# Fitting a helical minibinder to a VOC domain protein

The surface this binder covers is a patch of strands bordered by loops, where aromatic side chains and prolines lie among acidic residues. It belongs to a VOC domain-containing protein from Actinomycetes. The binder, an 87-residue miniprotein, meets it with helices 1 and 3.

Target sequence: MPAELTTVVLDCADPAALAAFYAKALGWEVTSTDDDTVQLGGGPVGLGFQRVAGYRGPAWPDAAKHAHFDLRVGDLAGAVEEFLTLGAIKPDFQPGGGDWTVLQDPEGHLFCLAEG

Starting binder: SNGGLMTEAEAAARIDELRKRLKDLMLNDDEFSREDFLRIAEEVREEVRRKSGGDEAILTMFDAAMRSILHHLMRMRERERRRRRRR

Predicted complex (target, then binder):
């Protein structure tokens, strides 16, 4: 029997702030909160955010493999500007040459934006 | 100059040049395969290794770029092929 993916959980220093970033970026909603976690719903799977004191996101570029999100947007340049306004960080190293953009969320988790 | 050794800026420029070539091949040559991509990437990686004196930061940058480029170009090609089938 195949498993069902229900939630992806991100470790972070500030679950409330990181959840707010993704809620605005994706148009999703907070579905539960406790002292150390926040959950978002409204998409194809849930997102969870779990407090880890002193959390630091992955490096970029980095030799180690890591998980990341790919997000489809309608207008790449405009979306990058909006994500930066929401608190994303654009690292200097951009292998996409304008076709896709690597960003970090406020906690340093990597994700990619591409038009689609 | 850095004693003739490739700098990070020069490596980034080489990666960008390689990306443009790989994009053209991947999207415009229906017979260009993933294996062809990996072969070219390895050839240029060896060039970068020699020219950088084996600099680990530069090789890390190169490898991260090749993983990102392969992933996104494969998805772009798949998307373009789906659009052609719908027409």
């Amino acid at each position: 029997m195949p498993a069902e993916l229900t939630t992806v959980v991100l470790d972070c220093a500030d679950p409330a702030a990181l959840a707010a970033f993704y809620a605005k970026a994706l148009g999703w909603e907070v579905t539960s909160t406790d002292d150390d976690t926040v959950q978002l719903g409204g998409g194809p799977v849930g997102l969870g955010f779990q407090r880890v004191a002193g959390y630091r996101g992955p490096a970029w570029p980095d030799a180690a493999k890591h998980a990341h999100f790919d997000l489809r947007v309608g207008d790449l340049a405009g979306a990058v500007e909006e994500f930066l306004t929401l608190g994303a960080i654009k690292p200097d190293f951009q292998p996409g040459g304008g076709d896709w953009t690597v960003l970090q969320d406020p906690e340093g988790h990597l994700f990619c934006l591409a038009e689609g | 100059s850095n004693g003739g050794l490739m700098t990070e800026a020069e490596a980034a420029a080489r990666i960008d040049e390689l990306r443009k070539r790989l994009k053209d091949l991947m999207l415009n040559d229906d017979e260009f395969s993933r294996e062809d991509f990996l072969r070219i990437a390895e050839e240029v990686r060896e060039e970068v290794r020699r020219k950088s004196g084996g600099d680990e930061a530069i090789l890390t940058m190169f490898d991260a770029a090749m993983r990102s480029i392969l992933h996104h170009l494969m998805r772009m090609r798949e998307r373009e092929r789906r659009r052609r089938r719908r027409r």

All structures and binding effects here are inferred by computation, not observed. Each design adds mutations to the working design, the best so far, and they are carried forward only if predicted binding improves. Mutations always refer to the binder, and because they come in pairs, neither partner alone can take the credit or blame.

## The middle of helix 3

Binder Thr60 rests on the target's Asp62, while binder Ser68 touches the target's Pro95 and hydrogen-bonds to its Trp100. Do T60I and S68Q raise binding?

Result: They do, by prediction, and both enter the working design. Ile60 reaches target Ala63 as well as Asp62. Gln68 keeps the hydrogen bond and lies against target Trp60, Pro95 and Trp100. The larger side chains probably cover more surface without giving up the polar link.

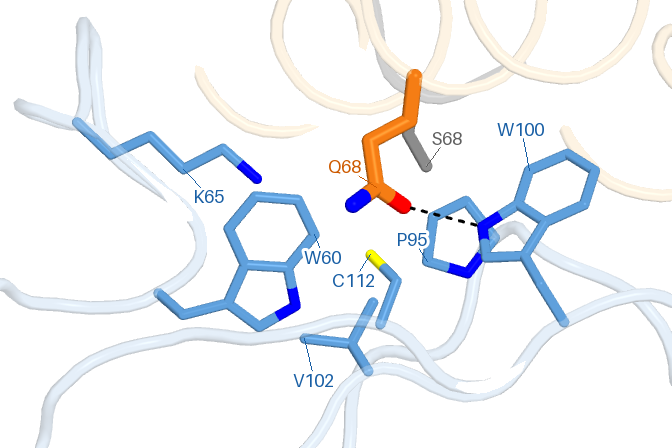
S68Q beside target Trp60, Pro95 and Trp100, with the old side chain gray, the new one orange and target residues blue. Each close-up shows one of several predicted models, with close polar atoms joined by dashes; only those that persist from model to model count as bonds in the text.

Binder Ala64 sits against target Trp60 and Pro61, and binder Ile69 against target Trp100. Would A64V with I69M tighten or loosen the grip?

Result: Tighten it, in the model, so both are kept. Val64 adds target Phe93 to its contacts and Met69 stays on Trp100. Nearby, binder Arg19 gains contact with that tryptophan, though a few other contacts lapse. Valine plausibly fills a small hydrophobic gap.

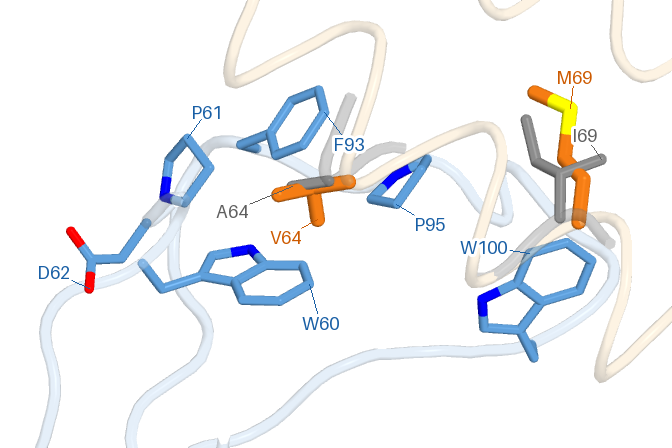
A64V and I69M with target Trp60, Pro61, Phe93 and Trp100.

## Around the target's Trp100 loop

Binder Arg19, on helix 1, touches target Gly96 and Trp100 and forms a salt bridge with Asp99. Binder Arg79 only grazes target Glu115 and Gly116. How should R19M with R79Q rank against the working design?

Result: Far below it in predicted binding. Met19 retains only the Trp100 contact, and Gln79 has no lasting partner. Losing the charge pair with target Asp99 is a likely cost.

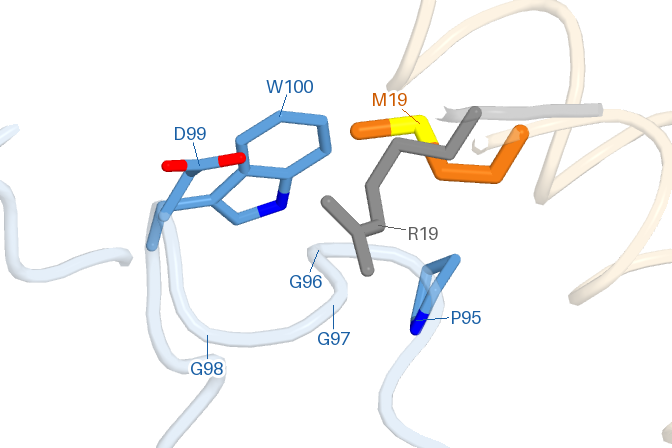
R19M beside the target loop from Pro95 to Trp100.

Binder Met61 lies on target Phe93, and binder Gln68 touches target Trp60 and hydrogen-bonds to Trp100. Is it true that M61Y with Q68V would leave binding unaffected?

Result: No, predicted binding drops sharply. Val68 still touches Trp100 but loses the hydrogen bond and Trp60. Tyr61 stays on Phe93, while binder Ile15 loses that ring. Valine's lack of a polar tip and tyrosine's bulk may both contribute.

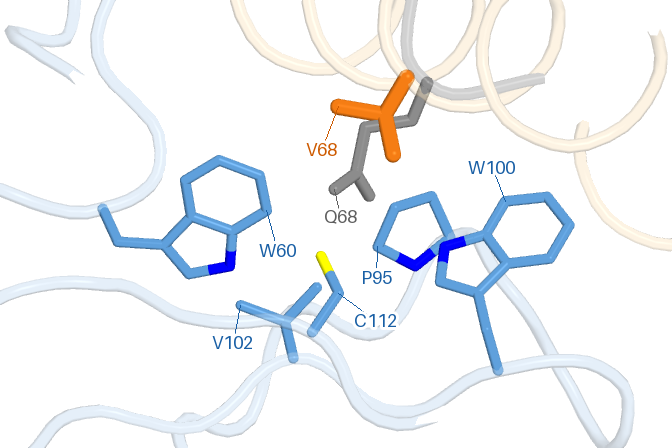
Q68V with target Trp60, Pro95 and Trp100.

Binder Arg19 pairs with target Asp99, and binder His72 nestles against target Trp100 and Cys112. Do R19Q and H72L raise binding?

Result: They don't; they lower predicted binding greatly. The model finds no reliable placement for the binder, so there are no new contacts to explain the fall.

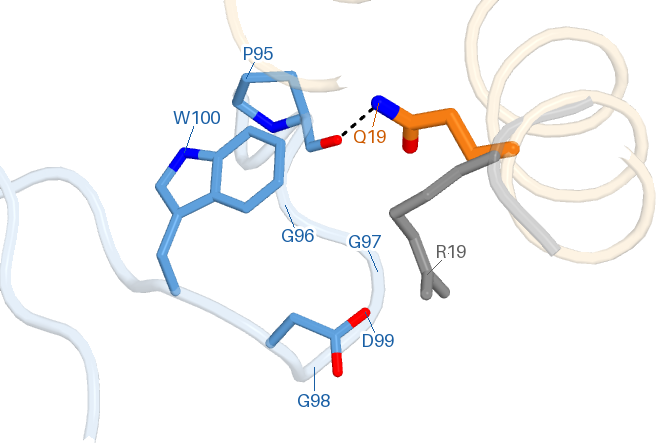
R19Q near target Gly96, Asp99 and Trp100.

Binder Arg75 only brushes target Asp70 in this working design, while Arg19 holds its salt bridge to target Asp99. Would R19Q with R75H tighten or loosen the grip?

Result: Loosen it considerably, by prediction. Gln19 hydrogen-bonds to target Asp99 and the Gly96 backbone but leaves Trp100, and His75 makes no stable contact. Neutral hydrogen bonds may be a poor substitute for arginine's charge and reach.

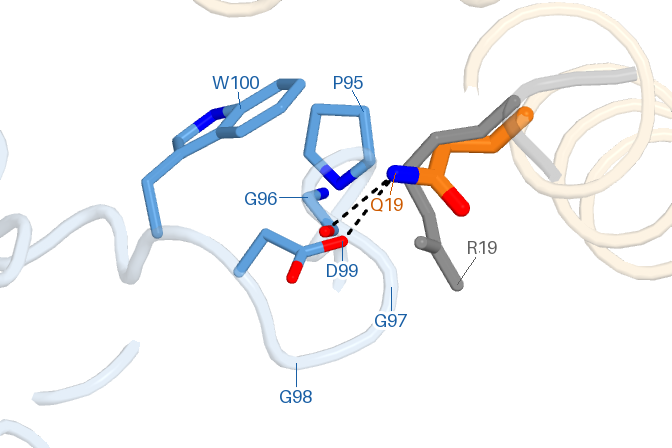
R19Q alongside target Pro95 through Trp100.

## Positions outside the contact surface

Neither binder Ala13, on helix 1, nor binder Asp63, on helix 3, keeps contact with the target. How should A13E with D63E rank against the working design?

Result: Above it in predicted binding, and both are carried forward. Neither glutamate engages the target, although binder Ile15 now touches target Pro95. The contacts do not really explain the gain. Glutamate suits a helix better than aspartate does, so D63E might steady helix 3.

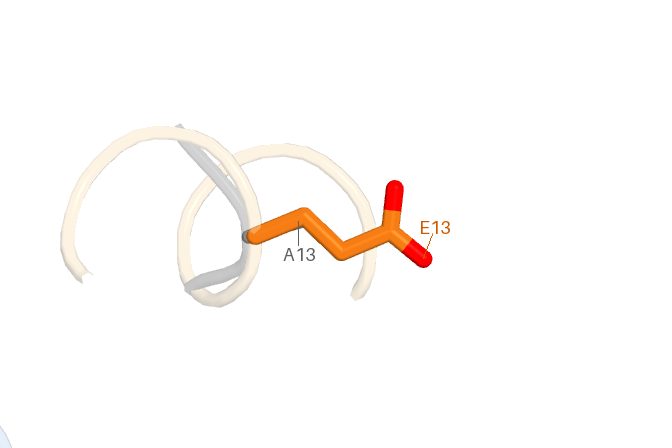
A13E, with no target residue near enough to be drawn.

## Facing the target's Phe93 and Asp99

Binder Lys23 forms a salt bridge with target Asp99, and binder Met61 leans on target Phe93. Is it true that K23Y with M61V would leave binding unaffected?

Result: No, computed binding falls steeply. Each new residue touches the same partner, but the salt bridge is gone and binder Ile15 loses target Phe93 and Pro95. Binder Arg79 also comes close to the like-charged target Arg72. Both electrostatics and packing probably suffer.

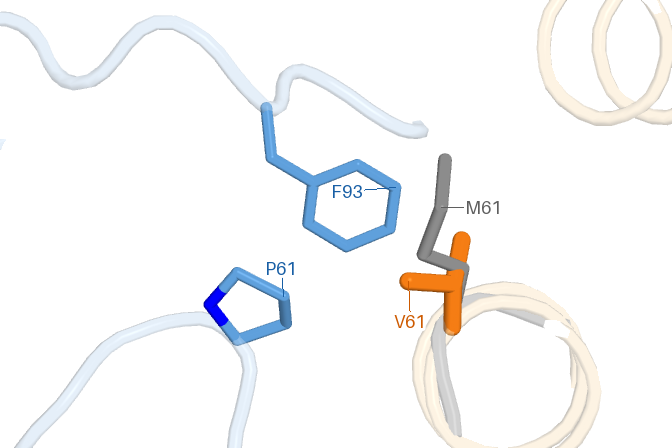
M61V with target Pro61 and Phe93.

Binder Arg19 now hydrogen-bonds to the backbone of target Pro95 and Gly96, besides engaging Asp99 and Trp100. Binder Val64 fits against target Trp60, Pro61 and Phe93. Do R19N and V64L raise binding?

Result: They don't; predicted binding is much lower. Asn19 keeps only the backbone bonds, and Leu64 trades Phe93 for target Asp62. Asparagine lacks the charge to pair with Asp99, and leucine may fit the gap less well than valine.

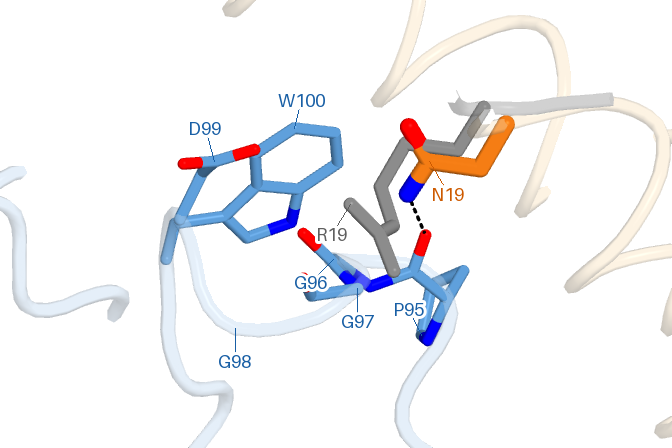
R19N beside target Pro95, Gly96 and Asp99.

## Where helix 3 crosses the target's strands

Binder His72 contacts target Trp100 and Cys112, and binder Arg79 hydrogen-bonds to the backbone of target Glu115. Would H72V with R79K tighten or loosen the grip?

Result: Loosen it, in the model. Lys79 preserves the backbone bond, but Val72 loses Cys112, and binder Val64 slips off target Phe93. Valine probably cannot reproduce the fit of the histidine ring.

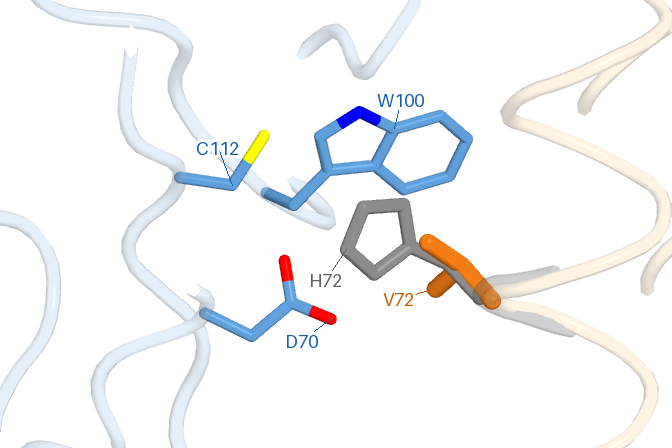
H72V with target Asp70, Trp100 and Cys112.

Binder Arg67 skims target Ala63, while binder Gln68 lies against target Trp60 and hydrogen-bonds to Trp100. How should R67A with Q68M rank against the working design?

Result: Below it in predicted binding. Met68 touches both tryptophans and adds target Val102, but loses the hydrogen bond. Ala67 has no steady partner, and binder Val64 loses target Phe93. Extra nonpolar contact apparently does not repay the missing polar link.

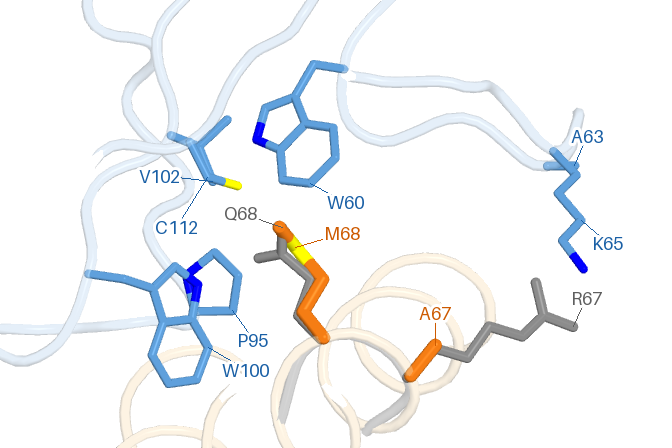
Q68M and R67A near target Trp60, Ala63, Trp100 and Val102.

Binder His72 rests on target Trp100 and Cys112, and its neighbor Leu73 hardly reaches that tryptophan. Is it true that H72F with L73T would leave binding unaffected?

Result: No, binding is expected to drop. Phe72 keeps both contacts and adds target Ala114, while Thr73 makes none and binder Met76 loses target Asp99. Histidine's smaller, polar ring may suit this spot better, though the contacts leave the cause uncertain.

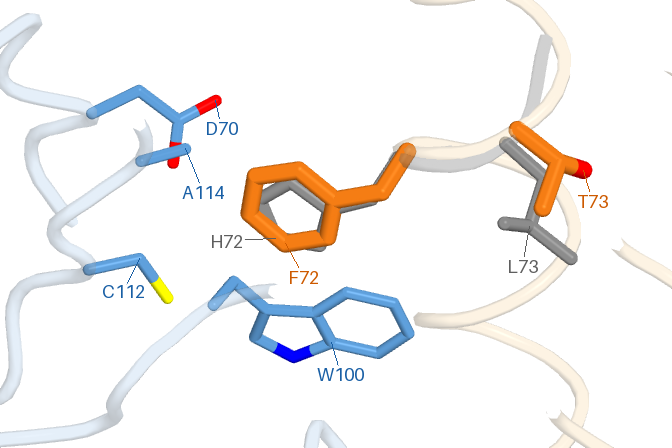
H72F and L73T with target Trp100, Cys112 and Ala114.

Binder Arg19 holds the target loop around Asp99, and binder His72 spans target Trp100 and Cys112. Do R19W and H72W raise binding?

Result: They don't; computed binding is far weaker. Trp19 spreads along the loop and hydrogen-bonds to it, and Trp72 adds target Asp70 and Ala114. Yet the Arg19 salt bridge disappears, binder Gln68 loses its hydrogen bond, and binder Met69 leaves Trp100. The big rings seem to gain contact at the expense of more useful interactions.

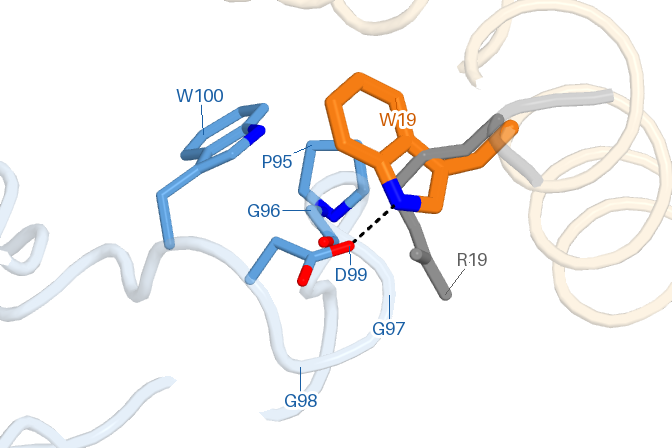
R19W against target Gly96, Gly97, Asp99 and Trp100.

Binder Ile60 covers target Pro61, Asp62 and Ala63, and binder Gln68 links target Trp60 and Trp100. Would I60F with Q68W tighten or loosen the grip?

Result: Loosen it greatly, by prediction. Phe60 keeps the same partners. Trp68 meets target Trp60, His68, Val102 and Cys112 but abandons Trp100, and binder Ile15 loses target Phe93 and Pro95. The lost hydrogen bond and added bulk are plausible causes.

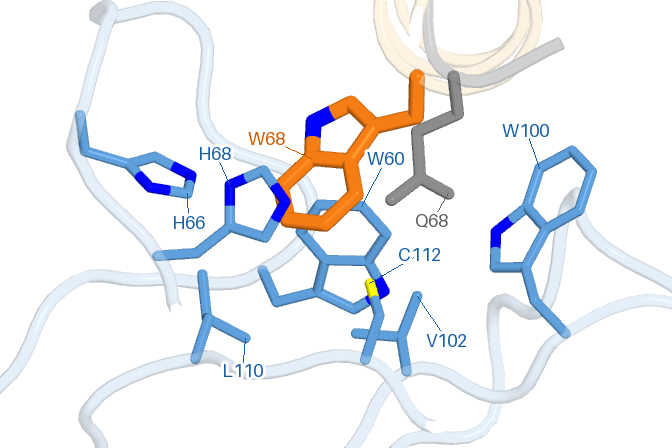
Q68W among target Trp60, His68, Trp100, Val102 and Cys112.

Binder Leu73 lies at the fringe of target Trp100. Binder Arg75 now forms a salt bridge with target Asp70, close to the target's positive Arg72. How should L73R with R75V rank against the working design?

Result: Far below it in modelled binding. Neither new side chain holds on to the target, and binder His72 loses target Cys112. The salt bridge may well be worth more than the nearby repulsion costs.

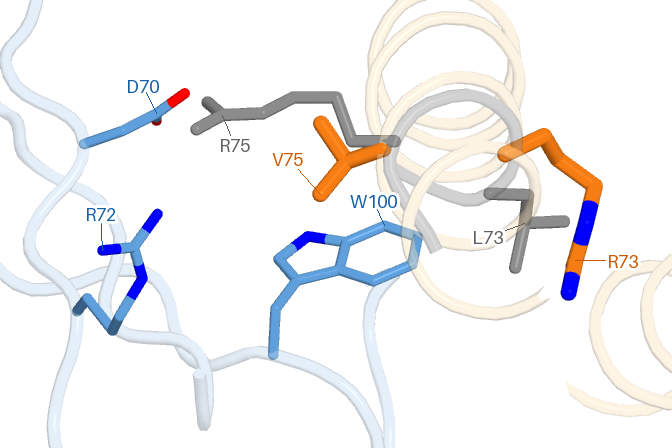
R75V and L73R with target Asp70, Arg72 and Trp100.

## Around the target's Trp60 loop

Binder Val64 sits among target Trp60, Pro61 and Phe93, while binder Arg19 bonds to target Asp99 and the nearby backbone. Is it true that R19A with V64L would leave binding unaffected?

Result: No, predicted binding drops a long way, and no trustworthy bound arrangement emerges. Alanine cannot make arginine's side-chain bonds, which is one likely reason, and leucine may add crowding.

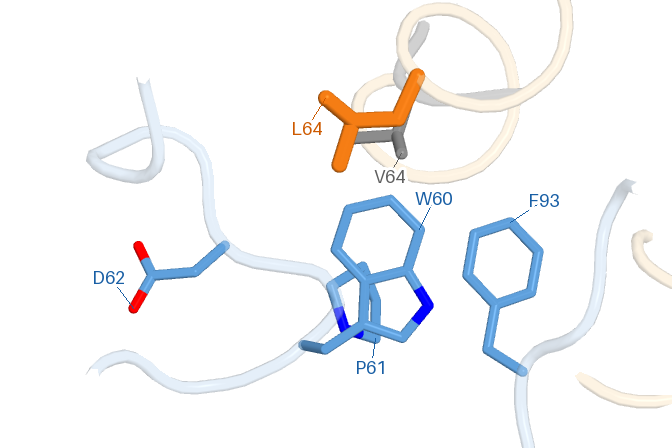
V64L with target Trp60, Pro61, Asp62 and Phe93.

Binder Val64 touches target Trp60, Pro61 and Phe93, and binder Ala65 lightly brushes target Phe93 and Pro95. Do V64I and A65L raise binding?

Result: They don't; the prediction is much poorer, and the binder's position is too uncertain to read contacts from. Enlarging two adjacent side chains might hold helix 3 off the surface.

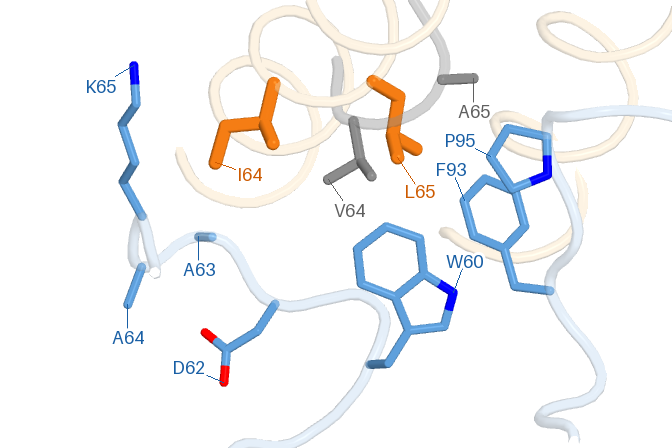
V64I and A65L near target Trp60, Phe93 and Pro95.

Binder Ile60 lies along target Pro61, Asp62 and Ala63. Further along helix 3, Met76 touches target Asp99 and Trp100. Would I60K with M76Y tighten or loosen the grip?

Result: Loosen it, in the model. Lys60 loses Ala63 and forms no salt bridge with Asp62, while Tyr76 keeps neither of methionine's contacts. Reduced packing at both positions is the likely cost.

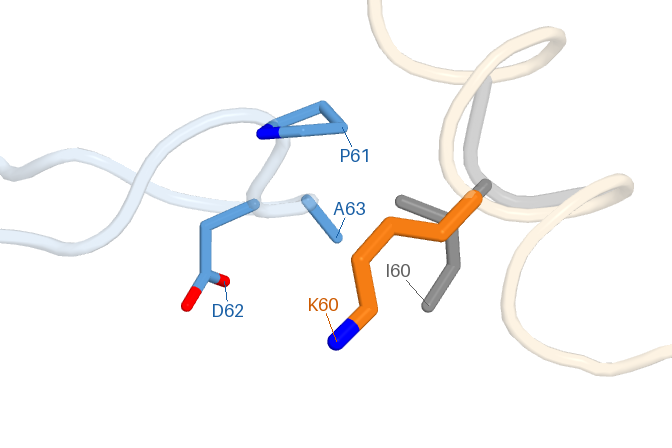
I60K beside target Pro61, Asp62 and Ala63.

Binder Met61 presses on target Phe93, and binder Ala65 only just reaches that ring and target Pro95. How should M61L with A65L rank against the working design?

Result: Far below it in predicted binding, with no dependable model of the complex. Both designs containing A65L end this way, which suggests limited room at that position without proving it.

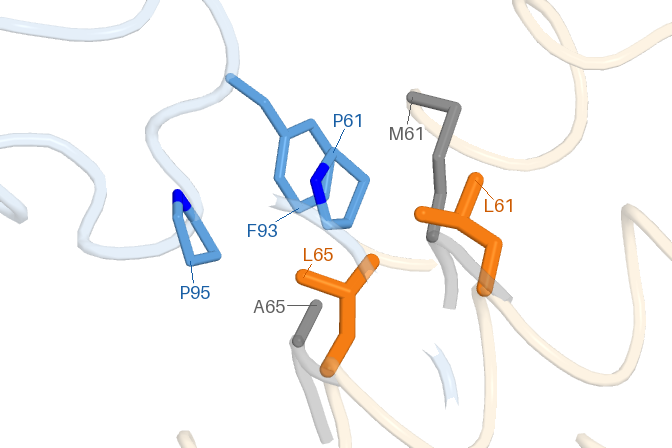
M61L and A65L with target Pro61, Phe93 and Pro95.

## The whole interface

The best design carries T60I, S68Q, A64V, I69M, A13E and D63E. Its predicted binding is far better than that of the starting binder, and its interface is modelled with confidence.

Final binder: SNGGLMTEAEAAERIDELRKRLKDLMLNDDEFSREDFLRIAEEVREEVRRKSGGDEAILIMFEVAMRQMLHHLMRMRERERRRRRRR

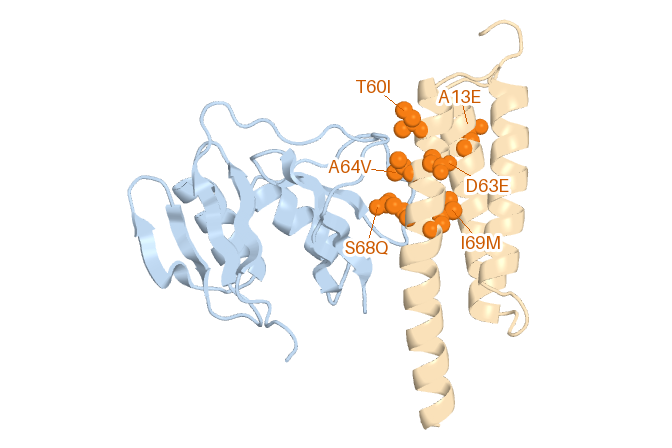
The final complex, with the target pale blue, the binder pale orange and side chains that differ from the start shown as orange spheres.

The predictions favor positive side chains opposite the target's Asp99 and Asp70: binder Arg19 and Lys23 for the first, and binder Arg75 for the second. Arg19 combines charge, backbone hydrogen bonds and packing. Every design replacing it fares far worse, although each also carries a second mutation.

Around target Trp100, they favor medium-sized polar side chains that also pack well, namely a hydrogen-bonding glutamine at binder position 68 and histidine at 72, supported by the binder's flexible Met69 and Met76. Against the target's Trp60 loop and Phe93, they favor closely fitted nonpolar binder residues: Ile15, Ile60, Met61 and Val64, with Ala65 left small.

On this computed evidence, avoid removing the salt bridges, putting nonpolar or larger aromatic residues at binder positions 68 and 72, or growing positions 64 and 65 beyond valine and alanine. A side chain that touches more of this target can still lower predicted binding if it displaces a hydrogen bond, a charge pair or a neighbor's packing.